# Mutating an antibody Fv against a Methylobacterium DUF6616 protein

The target is a DUF6616 family protein from an unclassified Methylobacterium, possibly one domain of the full protein. The site is a helical surface of small residues and leucines, interspersed with a histidine, a glutamine and several charges.

Target sequence: MSHYLIELYTAKPAWLALSQDEREHFLSAIDSAMPLLSKAGVEPMTFGRVDPSQRHPASHSFYAVWRCRDEAALEALVSGIAQSGWHDHFDTINACGEGVGLIDHLSQLGDLA

Starting Fv: VH: EVQLVQSGAEVKKPGASVKVSCKASGYSFSPLIAHWVRQAPGQGLEWMGRIFFPFDETNYAQKFQGRVTMTRDTSISTAYMELSRLRSDDTAVYYCARINLDYWGQGTLVTVSS VL: QSVLTQPPSVSEAPRQRVTISCSGSSSKIRRLHIHWYQQLPGKAPKLLIYYANKRLAGVSDRFSGSKSGTSASLAISGLQSEDEADYYCAALDKDDRTVVFGGGTKLTVL

Structure prediction before any mutation:
């Protein structure tokens, strides 16, 4: 069953201090890894800005949603993001795990000790 | 920013193997993709292959298929290239480079002589 | 066995402009990321231009790159003696990240 990574992130001062050329160079390195991740079963689903006007908003500026074929692909994605130097530039929190359907998820919530 | 530090020069006899290491220095991140490129004396650059660290997934140039093995150790941010059944025309400087070949190691001279 | 063709050498006077070409099959150049490298004697290659026309931070604006159809070009204006080096184009496959280098071009500043 599919596994998911949800990231919430905000640029660090180190990112904001980079020139546009330096930012473009870093982002090009991330772009170059994407086809290899895709072959390994990692799908970039969607990315966006956090809308702070909604109820209970995250304090972070951006979000990313990834779907991974299996646990190994999820672990590789998380490791690859760390290896890219992402965390030197973006303050990030992750939520990740196996996806389940709504009915099974309601059972998970109902079964909490 | 990132420095790639390679293992030292090697002298080998024909038929032997050599293993060159390439470690990311400066503690920011590992080579997410490590490429190996060699250059024989007075010659141009020749791509040998690359390894994608997260999946231990390799792609070798056809010329080296069957003789080259690329591996990595993510815990110490190090890539390795092993070339077997060496011959005199394998004498070259061997470079590692990361991701888009944007940062290169200093090179490792491998000399193959009888 | 796709080959990127570069002139083996070019020369030009100081303060002038030189262009180094890099050509291959028409359909392959379009689908590839083209990079340019400078290699000083005894040194590792140094990235100058990536994605055909983007200059790496810290590289002089005297260096510029372009891509058209079957070829890519590196231009160096205001030539200086320090520009004497070998220059390589490289084509990086967008999908499998395999690499092909051009044969290299030796630049002499006369």
């Amino acid at each position: 069953m599919s596994h998911y990574l949800i990231e919430l992130y905000t640029a660090k001062p180190a990112w904001l201090a980079l020139s546009q050329d330096e930012r473009e160079h870093f982002l090009s390195a991330i772009d170059s890894a994407m086809p290899l991740l895709s072959k390994a079963g990692v799908e970039p689903m969607t990315f966006g800005r956090v809308d702070p006007s909604q109820r209970h908003p995250a304090s972070h500026s951006f979000y990313a949603v990834w779907r991974c074929r299996d646990e190994a692909a999820l672990e590789a994605l998380v490791s690859g993001i760390a290896q890219s130097g992402w965390h030197d530039h973006f303050d990030t929190i992750n939520a990740c795990g196996e996806g389940v359907g709504l009915i099974d998820h309601l059972s998970q919530l109902g079964d909490l000790a | 920013e990132v420095q790639l530090v390679q293992s030292g020069a090697e002298v080998k006899k024909p038929g032997a193997s050599v293993k060159v290491s390439c470690k990311a220095s400066g503690y920011s991140f590992s080579p997410l993709i490590a490429h190996w490129v060699r250059q024989a004396p007075g010659q141009g650059l020749e791509w040998m292959g690359r390894i994608f660290f997260p999946f231990d997934e390799t792609n070798y140039a056809q010329k080296f298929q069957g003789r080259v093995t690329m591996t990595r150790d993510t815990s110490i941010s190090t890539a390795y290239m092993e070339l077997s059944r060496l011959r005199s025309d394998d004498t070259a400087v061997y470079y590692c480079a990361r991701i888009n070949l944007d940062y290169w190691g200093q090179g490792t001279l491998v000399t193959v002589s009888s | 066995q796709s080959v990127l063709t570069q002139p083996p050498s070019v020369s030009e006077a100081p303060r002038q402009r030189v262009t180094i070409s890099c050509s291959g099959s028409s359909s392959k150049i379009r689908r590839l990321h083209i990079h340019w490298y400078q290699q000083l004697p005894g040194k590792a290659p140094k990235l100058l231009i990536y994605y055909a026309n983007k200059r790496l931070a810290g590289v002089s604006d005297r260096f510029s790159g372009s891509k058209s159809g079957t070829s890519a070009s590196l231009a160096i204006s205001g030539l200086q003696s320090e520009d004497e080096a070998d220059y390589y184009c490289a084509a990086l496959d967008k999908d499998d990240r395999t690499v092909v280098f051009g044969g290299g071009t030796k630049l002499t500043v006369l």

Numbering runs sequentially along each chain, and antibody residues are marked VH or VL. Every structure and outcome here is computed, and none rests on a binding measurement.

In the starting model, CDR-H1 lies against target Gly80, Gln83 and Ser84, while CDR-H2 covers target Leu36, Leu37, Ala40 and Ala76. CDR-H3, CDR-L2 and framework residue VL Tyr50 gather around target His25. Each mutant is made from and compared with the baseline, the best design up to that point.

1. VL Arg97→Leu, in CDR-L3, is predicted to boost binding. The arginine lies against target Ser32 and Leu36, whereas the leucine keeps only Ser32. VH gains packing on target Ala33, Gln83 and Ser84, though VH Asn100 loses its hydrogen bond to target Ser32. Removing a long, charged side chain from a largely apolar patch may let VH settle closer. This mutant becomes the baseline.

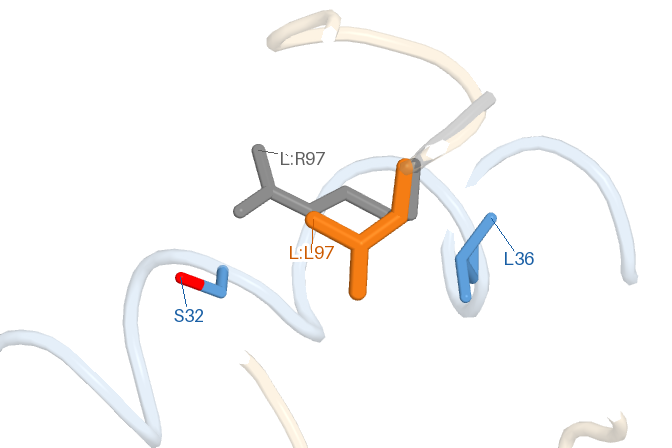
VL Arg97→Leu beside target Ser32 and Leu36, with the old side chain gray, the new one orange and target residues blue. These views use one predicted model apiece and draw its polar contacts as dashes; the text counts only contacts that most of the models share.

2. With VH Pro54→Ala, in CDR-H2, the modelled interface deteriorates sharply. Proline rests on target Ala76 and Gly80, but alanine reaches only Ala76, and nearby VH contacts with target Gln83 and Ser84 disappear. The ring probably fills the space over the glycine and steadies the loop, so the baseline keeps it.

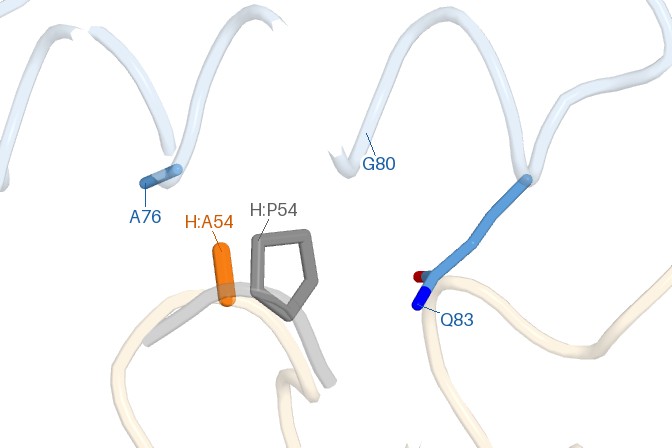
VH Pro54→Ala with target Ala76, Gly80 and Gln83.

3. VH Pro31→Ile and VH Asn100→Ile come together, and the modelled interface improves. In CDR-H1, Ile31 grazes target Gln83 where proline has no steady contact, and neighbouring VH Ser30 gains a hydrogen bond to that glutamine's backbone. In CDR-H3, position 100 trades a hydrogen bond to target Ser28 for light contact with His25, Ala29 and Ser32. These modest contacts do not single out either mutation, and both enter the baseline.

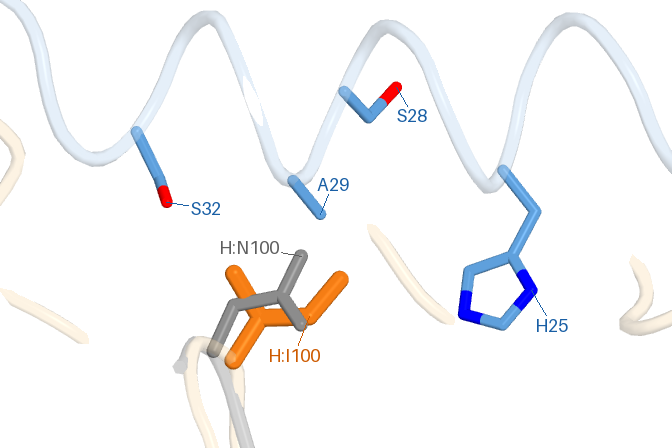
VH Asn100→Ile with target His25, Ser28, Ala29 and Ser32.

4. VH Ser30→Thr leaves predicted binding about the same. Threonine still sits against target Gln83 but lacks the serine's hydrogen bond to its backbone, which suggests that this bond is dispensable. The baseline stands.

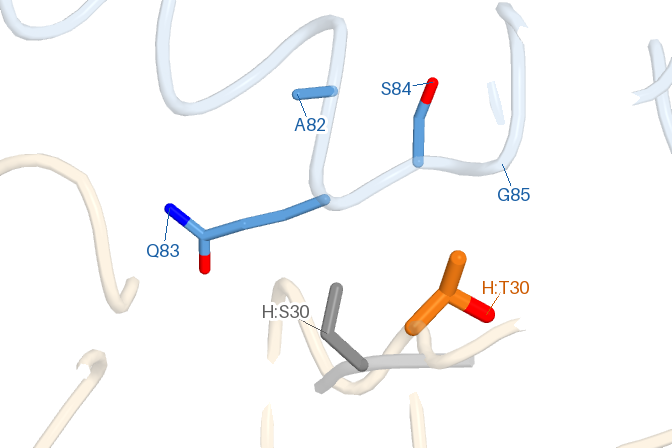
VH Ser30→Thr with target Ala82, Gln83, Ser84 and Gly85.

5. VL Arg31→Gly with VL Asp95→Glu makes little difference to the modelled interface. Position 31, in CDR-L1, has no steady target contact with either residue. Position 95, in CDR-L3, hydrogen-bonds to target Lys39 through its own backbone, which glutamate does equally well. Neither mutation is kept.

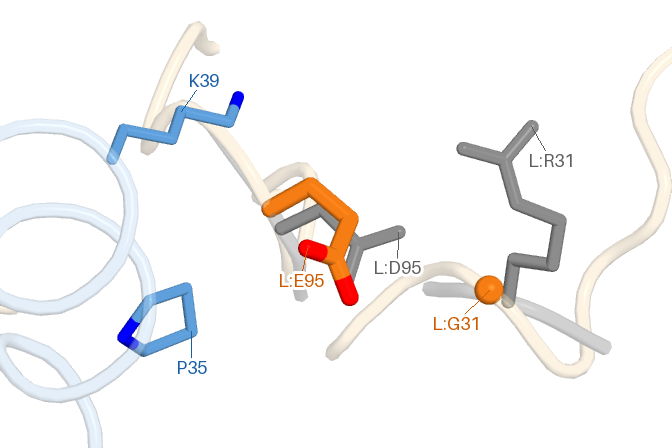
VL Asp95→Glu and VL Arg31→Gly, with target Pro35 and Lys39.

6. VH Phe52→Leu, in CDR-H2, is predicted to diminish binding. The phenyl ring spans target Leu36 and Leu37, while leucine contacts only Leu36. New packing elsewhere, including VH Phe55 on target Leu37, does not compensate. Hydrophobicity without the ring's reach seems insufficient, and phenylalanine stays.

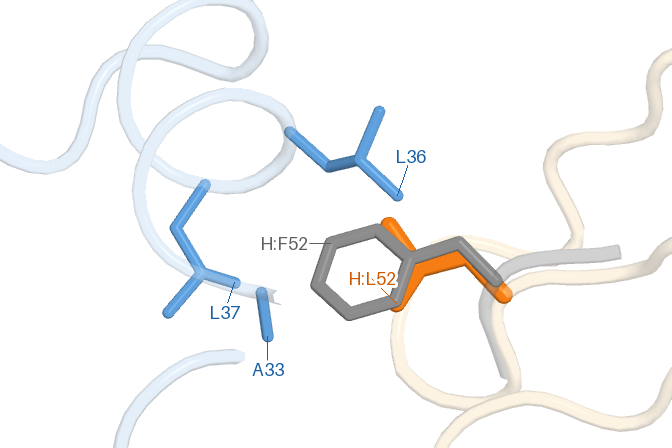
VH Phe52→Leu with target Ala33, Leu36 and Leu37.

7. When VL Tyr50→Arg is paired with VL Asp96→Tyr, the modelled interface deteriorates severely. VL Tyr50 lies against target His25 and Ser28 and hydrogen-bonds to the His25 backbone. Arginine exchanges all this for a salt bridge to target Glu24, and VH Tyr103 also loses the histidine. In CDR-L3, the new Tyr96 leans on target Lys39, which aspartate only brushes. Disruption around the histidine is the likelier cause, though the pair cannot establish that. Both are dropped.

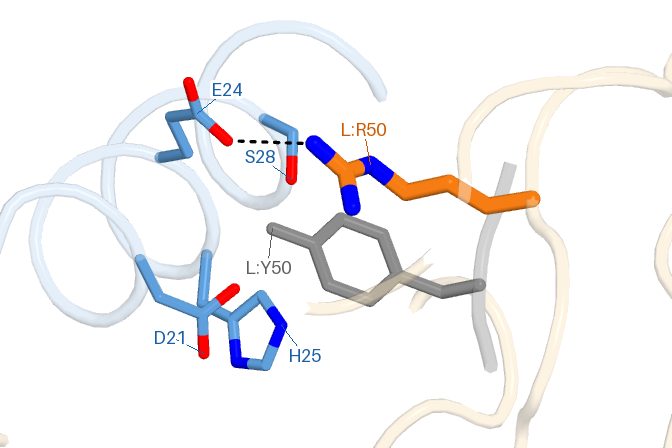
VL Tyr50→Arg with target Asp21, Glu24, His25 and Ser28.

8. On its own, VL Asp95→Glu has no appreciable effect on predicted binding. Its backbone hydrogen bond to target Lys39 persists. This suggests that mutant 5 combines two neutral mutations, with no hidden cancellation. The baseline is unchanged.

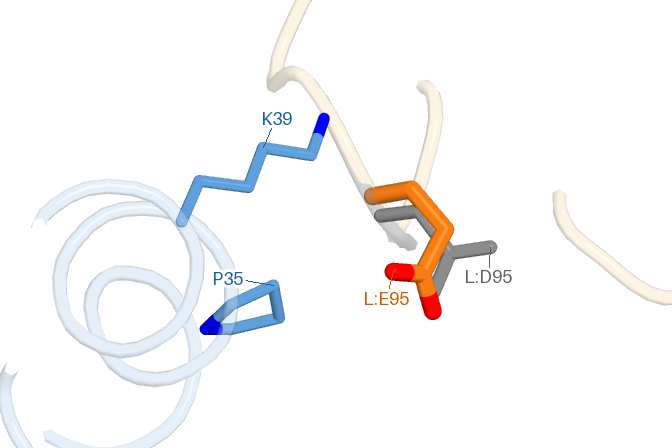
VL Asp95→Glu with target Pro35 and Lys39.

9. After VH Ile31→His, the modelled interface is about as good as before. The faint contact with target Gln83 goes, as does the hydrogen bond from VH Ser30 to its backbone. The gain in mutant 3 therefore seems not to need isoleucine here, and could come from removing the proline or from VH Ile100. Histidine is not adopted.

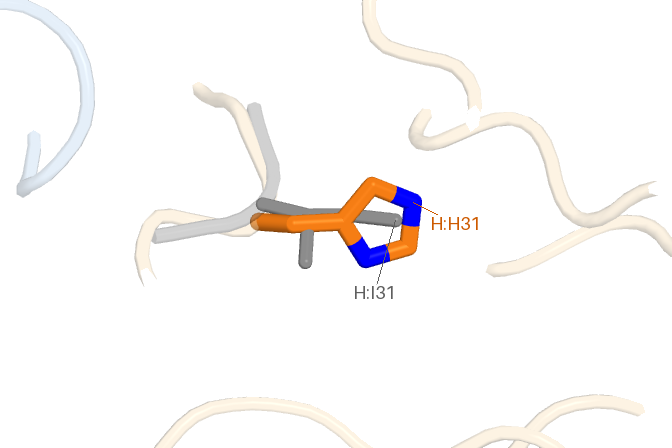
VH Ile31→His, with no target residue near enough to be drawn.

10. VL Asp95→Ser is predicted to be roughly neutral. Serine removes the negative charge yet keeps the backbone hydrogen bond to target Lys39, so an acid at this position apparently adds little despite the nearby lysine. The baseline retains aspartate.

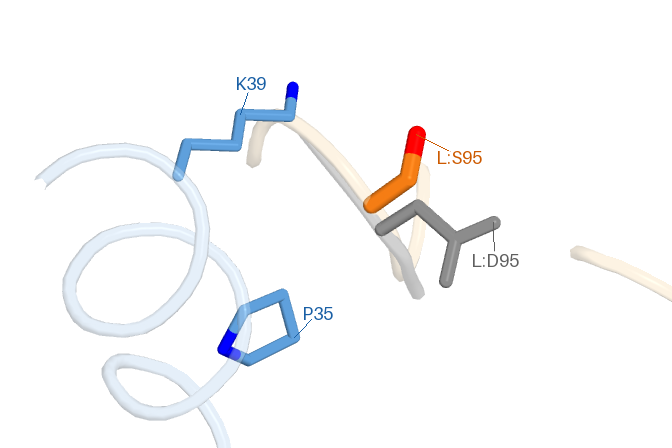
VL Asp95→Ser with target Pro35 and Lys39.

11. VH Phe52→His is predicted to diminish binding greatly. Like leucine, histidine holds target Leu36 and loses Leu37. Its larger penalty plausibly reflects the cost of placing a polar ring against aliphatic side chains. Phenylalanine again stays.

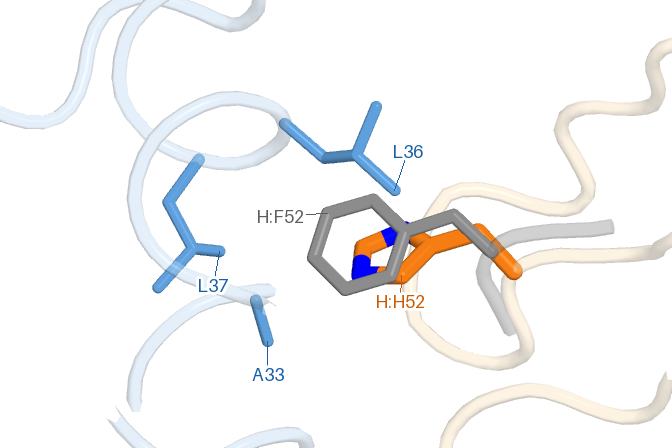
VH Phe52→His with target Ala33, Leu36 and Leu37.

12. VH Phe55→Thr and VH Glu57→Asp, both in CDR-H2, are together predicted to boost binding. The phenylalanine covers target Ala40, Ala73 and Ala76, whereas threonine only skims Ala40 and Ala76. The glutamate has no steady contact, but the shorter aspartate packs against target Lys39 and forms a salt bridge with it. That bridge is an attractive explanation, although the smaller threonine may also let the loop reposition. Both mutations join the baseline.

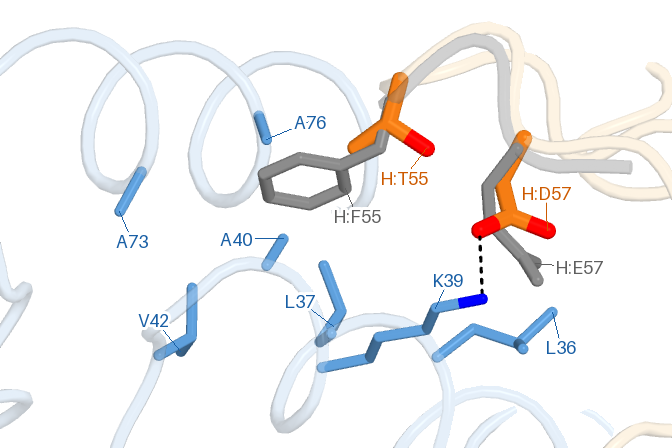
VH Phe55→Thr and VH Glu57→Asp, with target residues including Lys39, Ala40, Ala73 and Ala76.

13. With VH Ile31→Tyr and VL Lys94→Met, the modelled interface deteriorates. Tyrosine, like isoleucine, only grazes target Gln83. In CDR-L3, methionine rests on target Ser32, replacing the lysine's slight touch on Pro35. The contacts do not explain the decline, and neither mutation is carried forward.

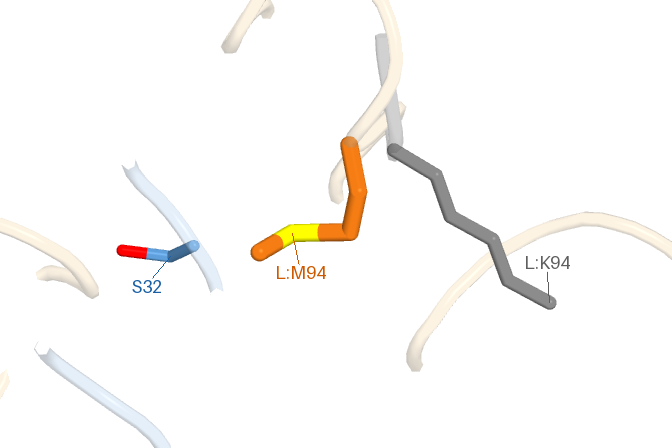
VL Lys94→Met with target Ser32.

14. Combining VH Ser30→Thr with VL Tyr51→Arg leaves predicted binding essentially level. This time threonine adds a hydrogen bond to the backbone of target Gln83. In CDR-L2, arginine preserves the tyrosine's packing and hydrogen bond at target Ser28, and adds a salt bridge to Asp31 and a hydrogen bond to Ser32. The new polar contacts may only repay the cost of desolvating and ordering the side chains. The baseline stands.

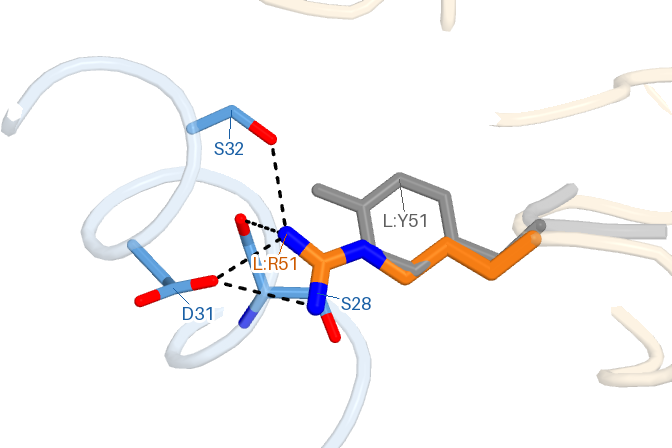
VL Tyr51→Arg with target Ser28, Asp31 and Ser32.

15. VL Tyr50→Gln makes the modelled interface deteriorate sharply. Glutamine scarcely reaches target His25 and Ser28 and lacks the hydrogen bond to the His25 backbone. VL Lys54 also loses its packing and salt bridge with target Glu24. This single mutation isolates the tyrosine, which appears to anchor this end of the interface and is retained.

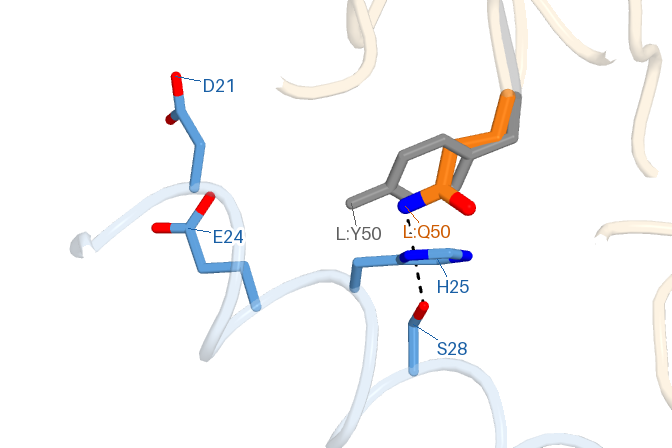
VL Tyr50→Gln with target Asp21, Glu24, His25 and Ser28.

16. VH Asp57→Tyr together with VL Tyr50→Ser is predicted to diminish binding severely. Neither new residue makes a steady contact, so the salt bridge to target Lys39 and the tyrosine's hold on target His25 both vanish. VH Tyr103 loses the histidine too. Given mutant 15, removing VL Tyr50 could suffice, leaving the cost at VH 57 unknown. Both are discarded.

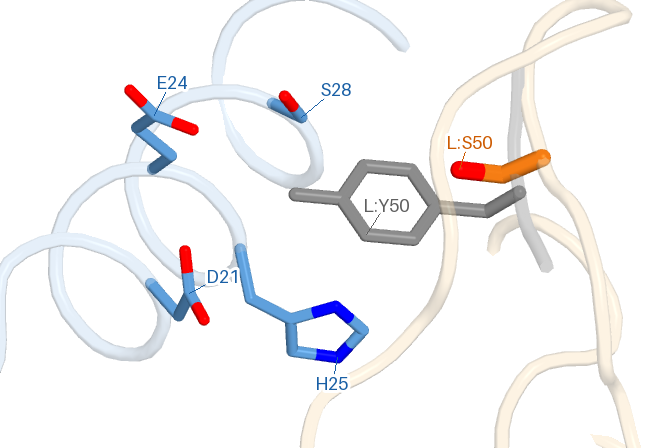
VL Tyr50→Ser with target Asp21, Glu24, His25 and Ser28.

17. With VL Asp95→Val and VL Leu97→Gln, predicted binding hardly moves. Valine brushes target Pro35 and Leu36, just as aspartate does in this baseline. VL Leu97 now lies against target Leu36, and glutamine keeps that contact while adding a hydrogen bond to the backbone of target Ser32. A neutral polar residue thus seems tolerable here, but neither mutation is adopted.

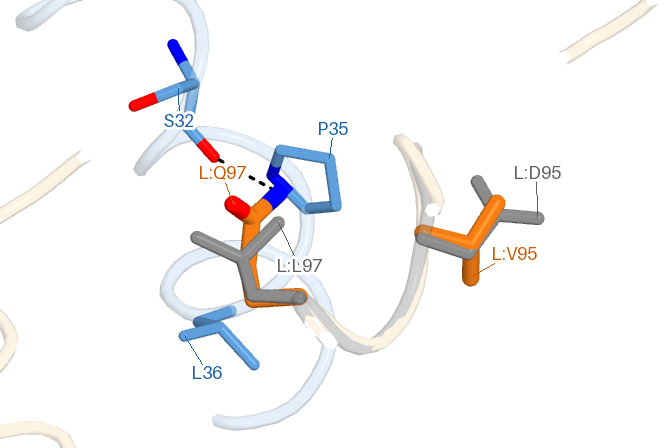
VL Leu97→Gln and VL Asp95→Val, with target Ser32, Pro35 and Leu36.

The best design overall is mutant 12, which carries VL Arg97→Leu and VH Pro31→Ile, Phe55→Thr, Glu57→Asp and Asn100→Ile. Its modelled interface is far better than the starting one and is predicted with confidence.

Final Fv: VH: EVQLVQSGAEVKKPGASVKVSCKASGYSFSILIAHWVRQAPGQGLEWMGRIFFPTDDTNYAQKFQGRVTMTRDTSISTAYMELSRLRSDDTAVYYCARIILDYWGQGTLVTVSS VL: QSVLTQPPSVSEAPRQRVTISCSGSSSKIRRLHIHWYQQLPGKAPKLLIYYANKRLAGVSDRFSGSKSGTSASLAISGLQSEDEADYYCAALDKDDLTVVFGGGTKLTVL

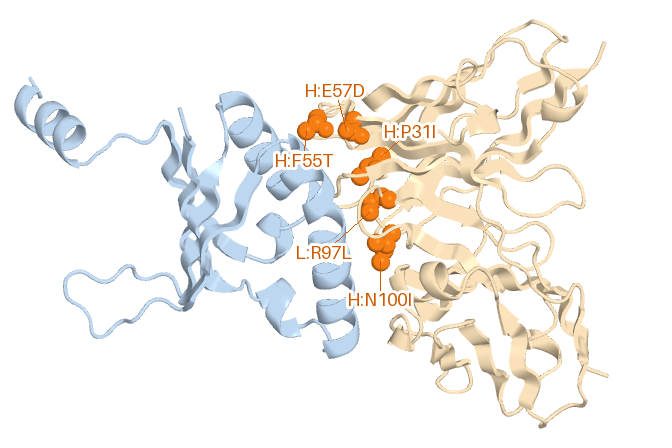
The final complex, with the target pale blue, the Fv pale orange and side chains that differ from the start as orange spheres.

The predictions favor a binder that places rings on three parts of this surface. VL 50 needs tyrosine to lie against target His25 and hydrogen-bond to its backbone, VH 52 needs phenylalanine to span target Leu36 and Leu37, and VH 54 needs proline over target Ala76 and Gly80. VH Asp102, VH Tyr103 and VL Leu56 also contact the histidine, and VH Leu32 covers target Gly80, Gln83 and Ser84, although no mutant tests these residues.

Around that core, the models prefer an uncharged side chain to arginine at VL 97. They also favor two pairs of changes: aspartate at VH 57, facing target Lys39, with threonine at VH 55, and isoleucines at VH 31 and VH 100. VH 30, VL 31, VL 51 and VL 95 tolerate the substitutions tried. The changes to avoid are shrinking the three rings, putting a polar ring against the target's leucines, and giving up packing on target His25 for a salt bridge. Extra polar contacts do not by themselves ensure better predicted binding.